# Designing a minibinder against an RRM domain-containing protein

The target is an RRM domain-containing protein.

Target sequence: MRSSAEVRLLVRNIAKGVSSTEIAELFAPFGCDPERIALPRDRRTRRRKGIAYVIVANGRLAAAAIEALQHAVLAEKTVTVEIADERPPKPPRGRRFSAPR

Starting binder sequence: ESLLELLELLLQRVPGGNPDIEEAIMSLMNFMRRMRRRGGSRREIRIFERFLRIILRMIEEERRRRRRQ

Backbone model:
Amino acid sequence: MRSSAEVRLLVRNIAKGVSSTEIAELFAPFGCDPERIALPRDRRTRRRKGIAYVIVANGRLAAAAIEALQHAVLAEKTVTVEIADERPPKPPRGRRFSAPR
Amino acid sequence: ESLLELLELLLQRVPGGNPDIEEAIMSLMNFMRRMRRRGGSRREIRIFERFLRIILRMIEEERRRRRRQ
């Protein structure tokens, strides 16, 4: 049984011009892999969604980052940091008419 | 007064060598070395102070746990 595992964090309210390098610099005290920072885009508009995913080495560092970076100012906006949840896969669907009747 | 000396003292006082607390102190020491080379911005100094306070809390809780054994 391992005593620590990587934790994925979700950063919200990120200004549009912020780079992954700037995110990595914000997380530098807690350590992150800058190549594993994700800045997803909206498929429809091709613009950034204003969120980022960052991976830290363990839960203690994750808790510290959440508390220490809460409402930190980056590019004149205040960010929030939280643990990223994995959504369960969507259940199969596909039939317009599969409901039991 | 050197903050590196404080951090080195904190490493010696981690009860039982808790690896997560030790890793947090090492991360903070690495960050402080970077700030010394470049000068720390106001944001970086604020984050450093908050992280240090969190680490001190972690050490205190670990110390309390061990005294109950």
């Amino acid at each position: 049984m391992r005593s620590s595992a990587e934790v994925r964090l979700l950063v919200r309210n990120i200004a549009k011009g912020v780079s992954s390098t700037e995110i990595a610099e914000l997380f530098a005290p807690f350590g992150c892999d800058p190549e594993r920072i994700a800045l997803p885009r909206d498929r429809r508009t091709r613009r950034r969604k204003g969120i980022a995913y960052v991976i830290v080495a363990n839960g203690r560092l994750a808790a510290a980052a959440i508390e220490a970076l809460q409402h930190a100012v980056l590019a004149e906006k205040t960010v929030t940091v939280e643990i990223a949840d994995e959504r369960p896969p969507k259940p199969p669907r596909g039939r317009r008419f599969s409901a039991p009747r | 007064e050197s903050l590196l000396e404080l951090l080195e003292l904190l490493l010696q006082r981690v009860p039982g060598g808790n690896p997560d607390i030790e890793e947090a102190i090492m991360s903070l020491m690495n960050f402080m070395r970077r700030m010394r080379r470049r000068g720390g911005s106001r944001r970086e100094i604020r984050i450093f102070e908050r992280f240090l306070r969190i680490i001190l809390r972690m050490i205190e809780e670990e110390r309390r746990r061990r005294r109950r054994q």

All structures and binding effects described here are predicted by computation, and none has been measured in a laboratory.

1. The first round mutates the binder's alanine 24 to isoleucine, arginine 43 to glutamine and isoleucine 47 to alanine. Computed binding drops sharply, so the starting design remains the template, the best design so far. In the template, Ala24 grazes target Leu61, Arg43 rests on target Leu26 and hydrogen-bonds to the backbone of Val73, and Ile47 lies against target Pro29, Phe30 and Leu69. The variant cannot be placed reliably. Shrinking Ile47 may strip away nonpolar contact, but no single mutation can be blamed.

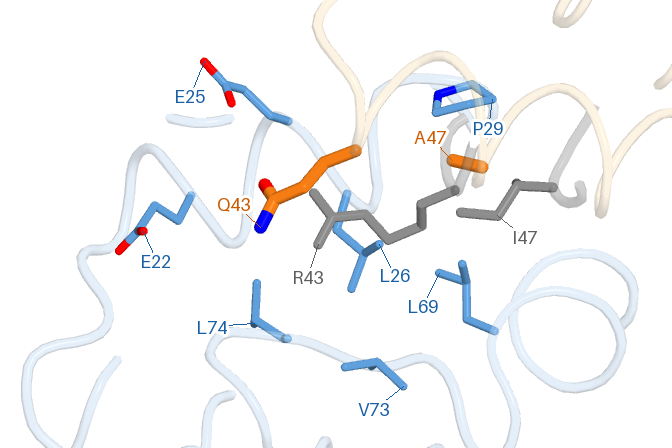
Isoleucine 47 to alanine and arginine 43 to glutamine are shown near target Leu26, Pro29, Leu69 and Val73, with old side chains gray, new ones orange and target residues blue. The close-ups each come from a single predicted structure, whose polar contacts are dashed; the text follows the consensus of the predictions, so the two can differ.

2. Arginine 34 to valine, in the binder's second helix, scores below the template and is dropped. Arg34 just reaches target Ala28, whereas valine makes no lasting contact. So slight a contact hardly explains the result, though valine's low preference for helices may contribute.

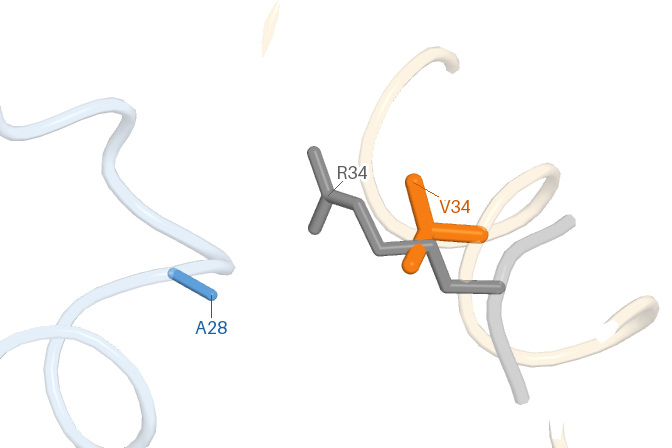
Arginine 34 to valine is shown with target Ala28.

3. Phenylalanine 51 to valine, in the third helix, is predicted to impair binding, and the template stands. The Phe51 ring spans target Pro29, Phe30 and Ala64, while valine reaches only Phe30. A new salt bridge between binder Glu62 and target Arg60 does not make up the difference. This hydrophobic patch seems to need a large side chain.

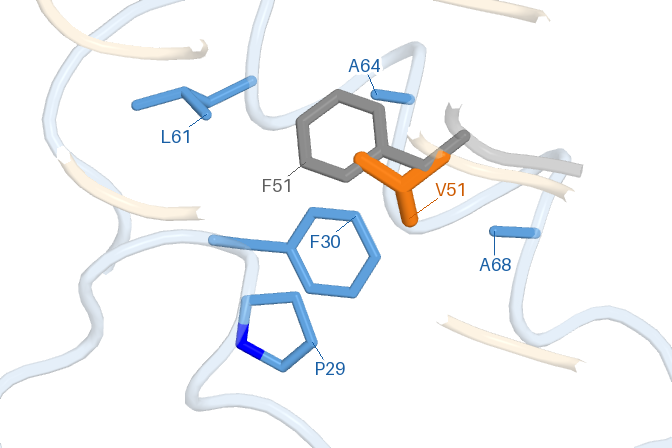
Phenylalanine 51 to valine is shown with target Pro29, Phe30, Leu61, Ala64 and Ala68.

4. Glutamate 23 to lysine, in the second helix, is predicted to diminish binding greatly and is discarded. Glu23 hydrogen-bonds to target Asn58 and leans on Leu61, but the lysine variant finds no dependable position on the target. Lysine cannot accept a hydrogen bond as a carboxylate does, and its positive charge probably suits the neighborhood of target Arg60 poorly.

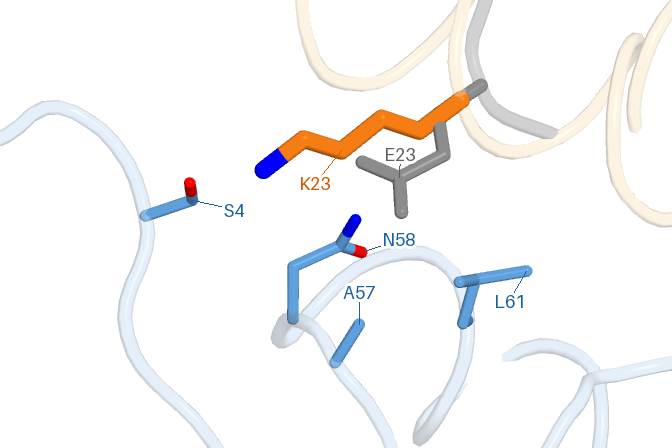
Glutamate 23 to lysine, laid onto the earlier design's pose, is shown with target Ser4, Asn58 and Leu61.

5. With isoleucine 54 to valine, computed binding goes down, and the template is unchanged. Ile54, in the third helix, fits against Ala64, Glu67 and Ala68 on a target helix. Valine is only one carbon smaller, yet the variant's placement becomes uncertain. The target's small alanines may require the binder to supply the reach for a close fit.

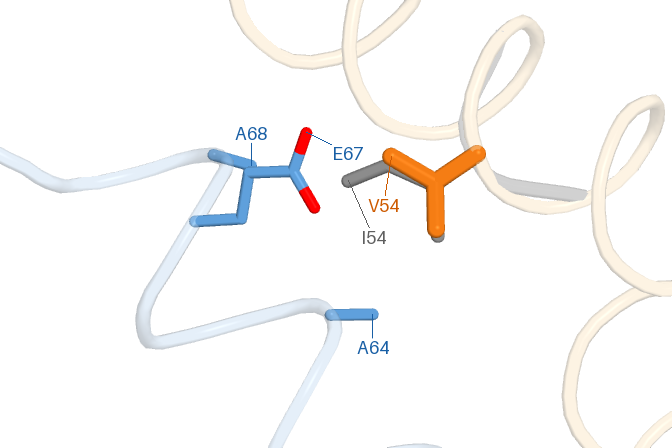
Isoleucine 54 to valine, laid onto the earlier design's pose, is shown with target Ala64, Glu67 and Ala68.

6. Asparagine 18 to glutamate is predicted to boost binding substantially, and the variant becomes the template. Asn18, in the loop before the binder's second helix, makes no persistent contact with the target. Glutamate forms a salt bridge with target Arg60, and binder Ile21 now also lies against that arginine. The added length and negative charge appear to turn an idle loop position into an anchor.

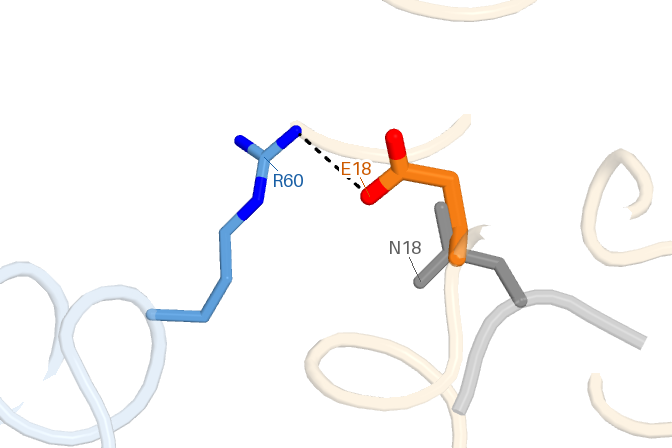
Asparagine 18 to glutamate is shown with target Arg60.

7. Arginine 43 to methionine, in the third helix, scores far below the new template and is set aside. Both side chains rest on target Leu26, so the local contact does not explain the loss. Elsewhere, hydrogen bonds disappear between binder Ser27 and the backbone of target Pro29, and between binder Arg50 and the backbone of target Glu67. Arginine may help to set how the whole binder sits.

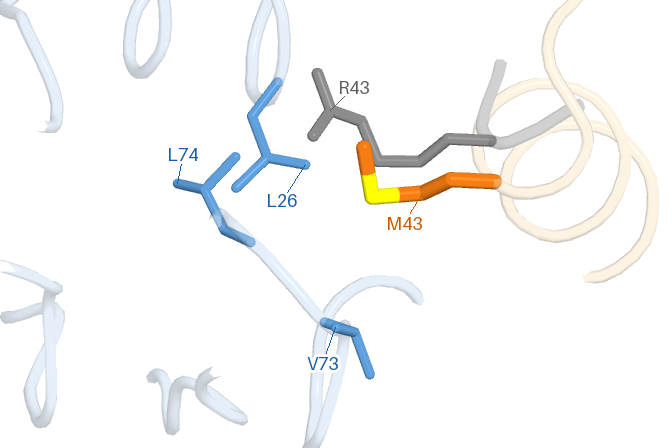
Arginine 43 to methionine is shown with target Leu26, Val73 and Leu74.

8. Phenylalanine 31 to methionine, in the second helix, is predicted to impair binding severely, so phenylalanine stays. Its ring covers target Ala28 and Pro29, whereas methionine touches only Pro29. Aromatic faces stack well on proline, and a flexible chain is probably a poor substitute for that broad, flat surface.

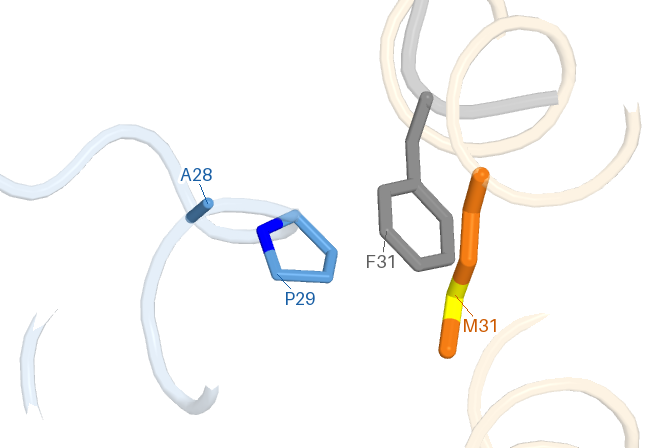
Phenylalanine 31 to methionine is shown with target Ala28 and Pro29.

9. This round combines aspartate 20 to glutamate, phenylalanine 31 to aspartate and arginine 57 to tryptophan. Computed binding goes down steeply, and none is kept. In the template, Asp20 sits against target Asn58 and Arg60, Phe31 covers target Ala28 and Pro29, and Arg57 forms a salt bridge with target Glu67. The variant has no trustworthy bound arrangement. Putting a charge on a nonpolar patch and removing an ion pair are both plausible costs, but their effects cannot be separated.

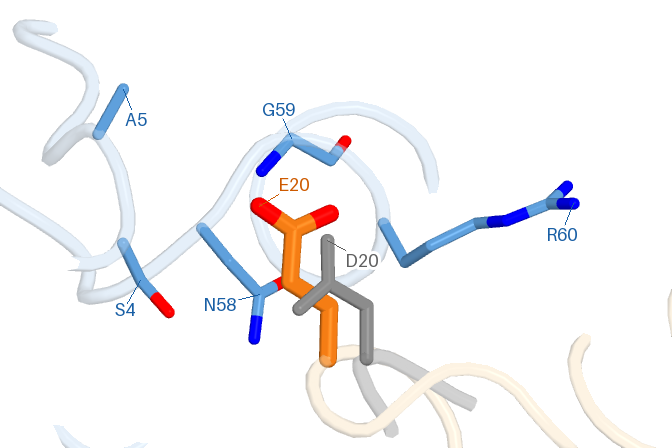
Aspartate 20 to glutamate, laid onto the earlier design's pose, is shown with target Ser4, Asn58, Gly59 and Arg60.

10. Aspartate 20 to leucine, in the second helix, scores far below the template, which is retained. Leucine keeps the contacts with target Asn58 and Arg60 and even reaches Arg2. However, the hydrogen bonds from binder Ser27 and Arg50 to the target backbone are lost, as in round 7. A small acid likely suits this polar, positively charged spot better than a hydrocarbon does.

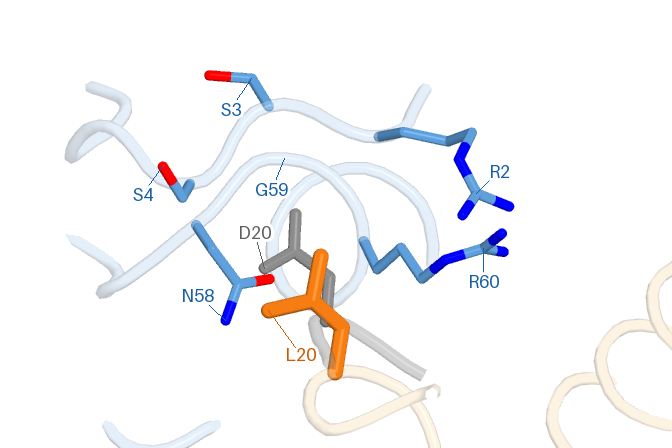
Aspartate 20 to leucine is shown with target Arg2, Ser4, Asn58 and Arg60.

11. Phenylalanine 31 to histidine is predicted to diminish binding and is not adopted. Like methionine, histidine keeps the contact with target Pro29 and loses Ala28, but the penalty is milder. A flat ring may preserve part of the fit, with the larger, less polar phenylalanine still the best match.

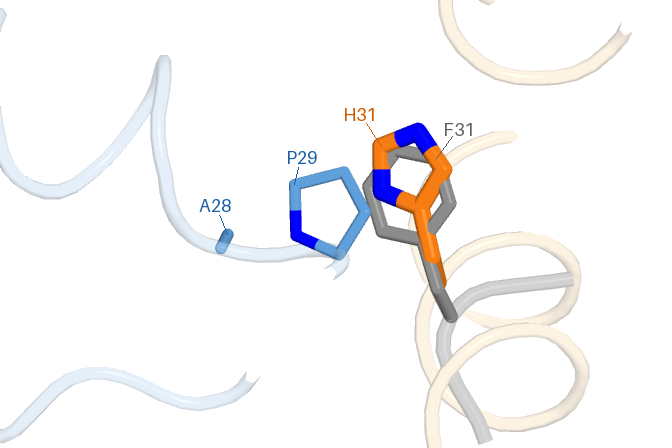
Phenylalanine 31 to histidine is shown with target Ala28 and Pro29.

12. Isoleucine 47 to glutamine sends computed binding far down, leaving the template as it is. Ile47, in the third helix, nestles against target Phe30 and Leu69. Glutamine gives these up to touch target Pro29 and hydrogen-bond to the backbone of Leu26, while binder Arg43 loses its contact with Leu26. The new hydrogen bond apparently cannot repay the lost hydrophobic packing.

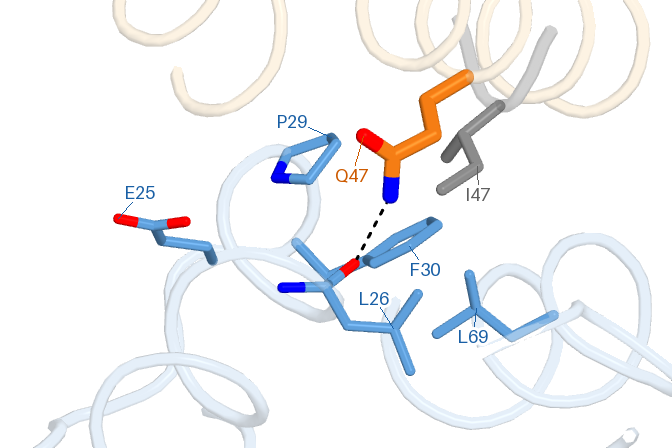
Isoleucine 47 to glutamine is shown with target Leu26, Pro29, Phe30 and Leu69.

13. Isoleucine 21 to leucine, in the second helix, is predicted to improve binding and is carried into the template. Ile21 lies against target Arg60, whereas leucine only brushes it, so the contacts do not account for the gain. Leucine's stronger preference for helices is one possible reason.

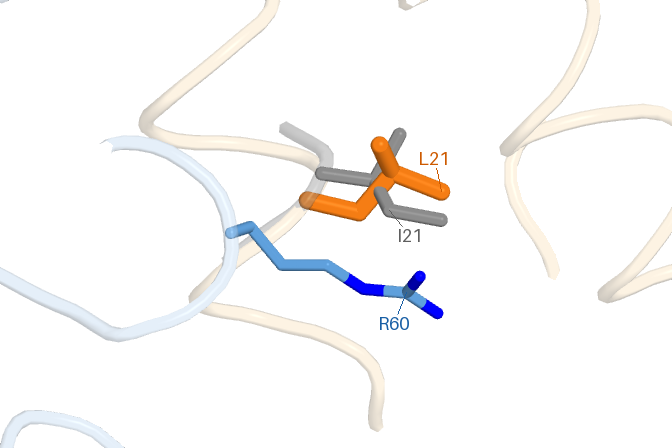
Isoleucine 21 to leucine is shown with target Arg60.

14. Glutamate 23 to aspartate, arginine 43 to leucine and phenylalanine 51 to leucine together score far below the template and are abandoned. In the template, Glu23 engages target Asn58 and Leu61, Arg43 meets target Leu26 and the Val73 backbone, and Phe51 spans target Pro29, Phe30 and Ala64. The variant's position is left unresolved. Each replacement is shorter than the original, so lost reach is a possible cause, though no mutation is isolated.

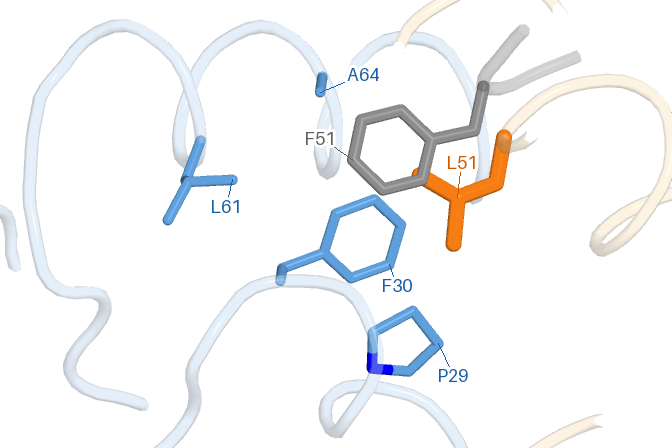
Phenylalanine 51 to leucine is shown with target Pro29, Phe30, Leu61 and Ala64.

15. Glutamate 23 to tyrosine, phenylalanine 51 to serine and glutamate 62 to isoleucine are jointly predicted to impair binding greatly, and the template holds. The mutations remove the carboxylate that bonds to target Asn58, the ring that covers target Pro29, Phe30 and Ala64, and the salt bridge that Glu62 makes with target Arg60 in this template. No convincing complex emerges, and any of these losses could contribute.

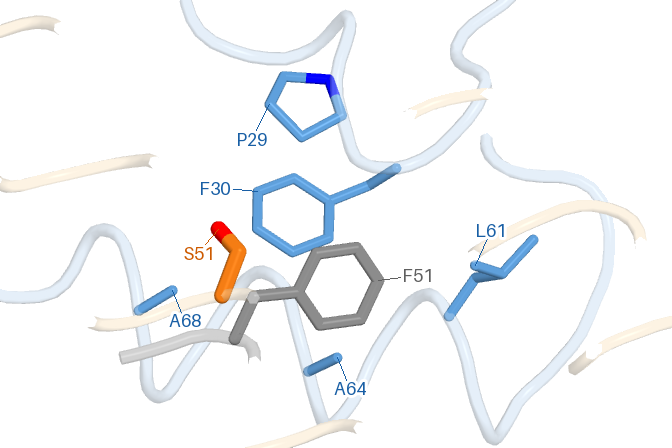
Phenylalanine 51 to serine is shown with target Pro29, Phe30, Leu61, Ala64 and Ala68.

16. With aspartate 20 to isoleucine, leucine 21 to alanine and isoleucine 54 to phenylalanine, computed binding falls heavily, and the template is kept. There, Asp20 contacts target Asn58 and Arg60, with a backbone hydrogen bond to Asn58, Leu21 skims target Arg60, and Ile54 fits against target Ala64, Glu67 and Ala68. The variant's placement is again unreliable. A hydrocarbon at position 20 recalls round 10, and a ring at 54 may be too bulky, but neither is tested alone here.

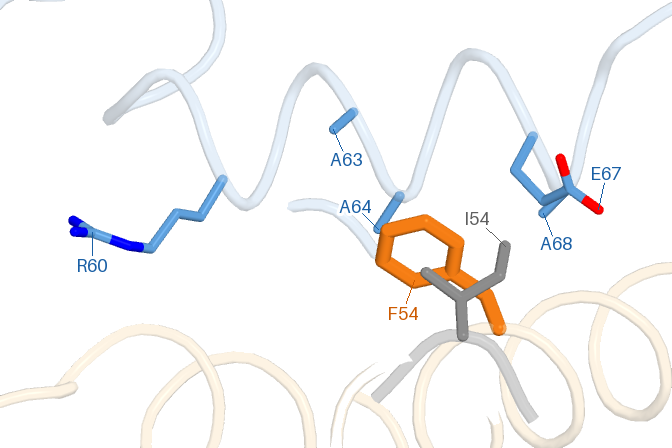
Isoleucine 54 to phenylalanine is shown with target Arg60, Ala63, Ala64, Glu67 and Ala68.

17. Proline 15 to arginine, proline 19 to glutamine and arginine 67 to alanine together score above the template, and all are adopted. Binder positions 15, in a loop, and 67, in the third helix, make no regular target contact before or after. Gln19, early in the second helix, lightly touches target Ser4, where proline had no lasting contact. Binder Glu18 gains packing against target Arg60, while binder Glu23 loses target Leu61 and binder Glu62 loses its salt bridge to Arg60. Removing the prolines may let Glu18 settle more closely, but the gain cannot be assigned to any one mutation.

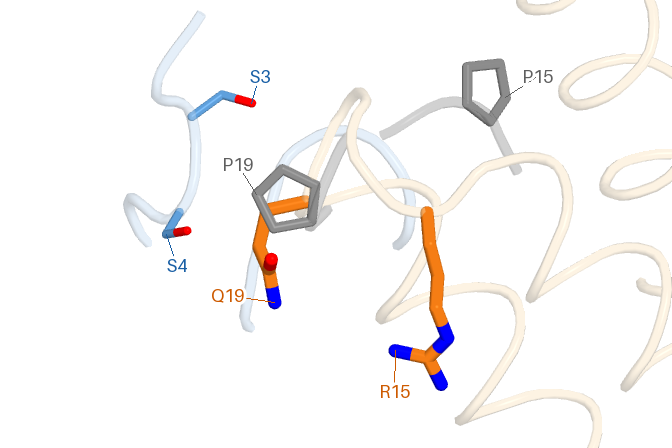
Proline 19 to glutamine and proline 15 to arginine are shown with target Ser3 and Ser4.

The design from round 17 is the best overall. It carries Arg15, Glu18, Gln19, Leu21 and Ala67, scores far above the starting design in predicted binding, and has a confidently modelled interface.

Final binder sequence: ESLLELLELLLQRVRGGEQDLEEAIMSLMNFMRRMRRRGGSRREIRIFERFLRIILRMIEEERRRRARQ

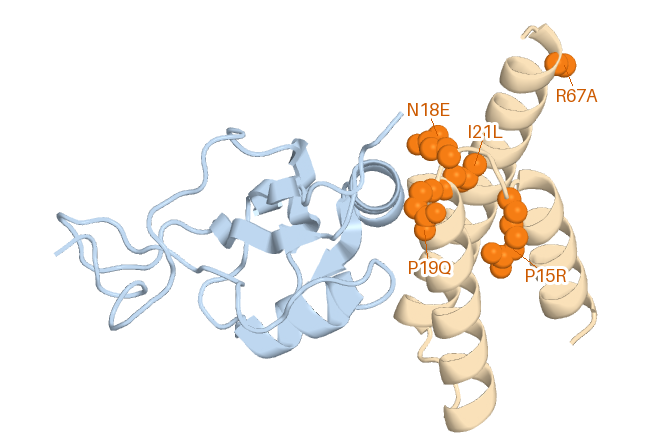
The final complex is shown with the target pale blue, the binder pale orange and the side chains that differ from the start as orange spheres.

The predictions favor a binder that covers the target's hydrophobic patch with well-fitted nonpolar side chains. These are Phe31 on target Pro29, Ile47 on target Phe30 and Leu69, Phe51 across target Pro29, Phe30 and Ala64, and Ile54 on target Ala64 and Ala68. Binder Ala24 and Met58 extend this surface to target Leu61 and Arg60.

Around the patch, the predictions favor complementary charges. Acidic binder residues suit the region of target Asn58 and Arg60: Glu18, which gives the largest predicted gain in any round, together with Asp20 and Glu23. Binder Arg57 pairs with target Glu67 and Arg50 hydrogen-bonds to the target backbone at Ala68 and Gln70, though neither is tested alone. Arginine is also preferred at binder positions 34 and 43, despite making no steady contact in the final model, and leucine is preferred to isoleucine at 21.

The changes to avoid, by these predictions, are smaller or more polar side chains at binder positions 31, 47, 51 and 54, a hydrocarbon at 20 and a positive charge at 23. A new contact is no sure benefit when it displaces these interactions, and the predicted gains come from the edge of the interface with its core left intact.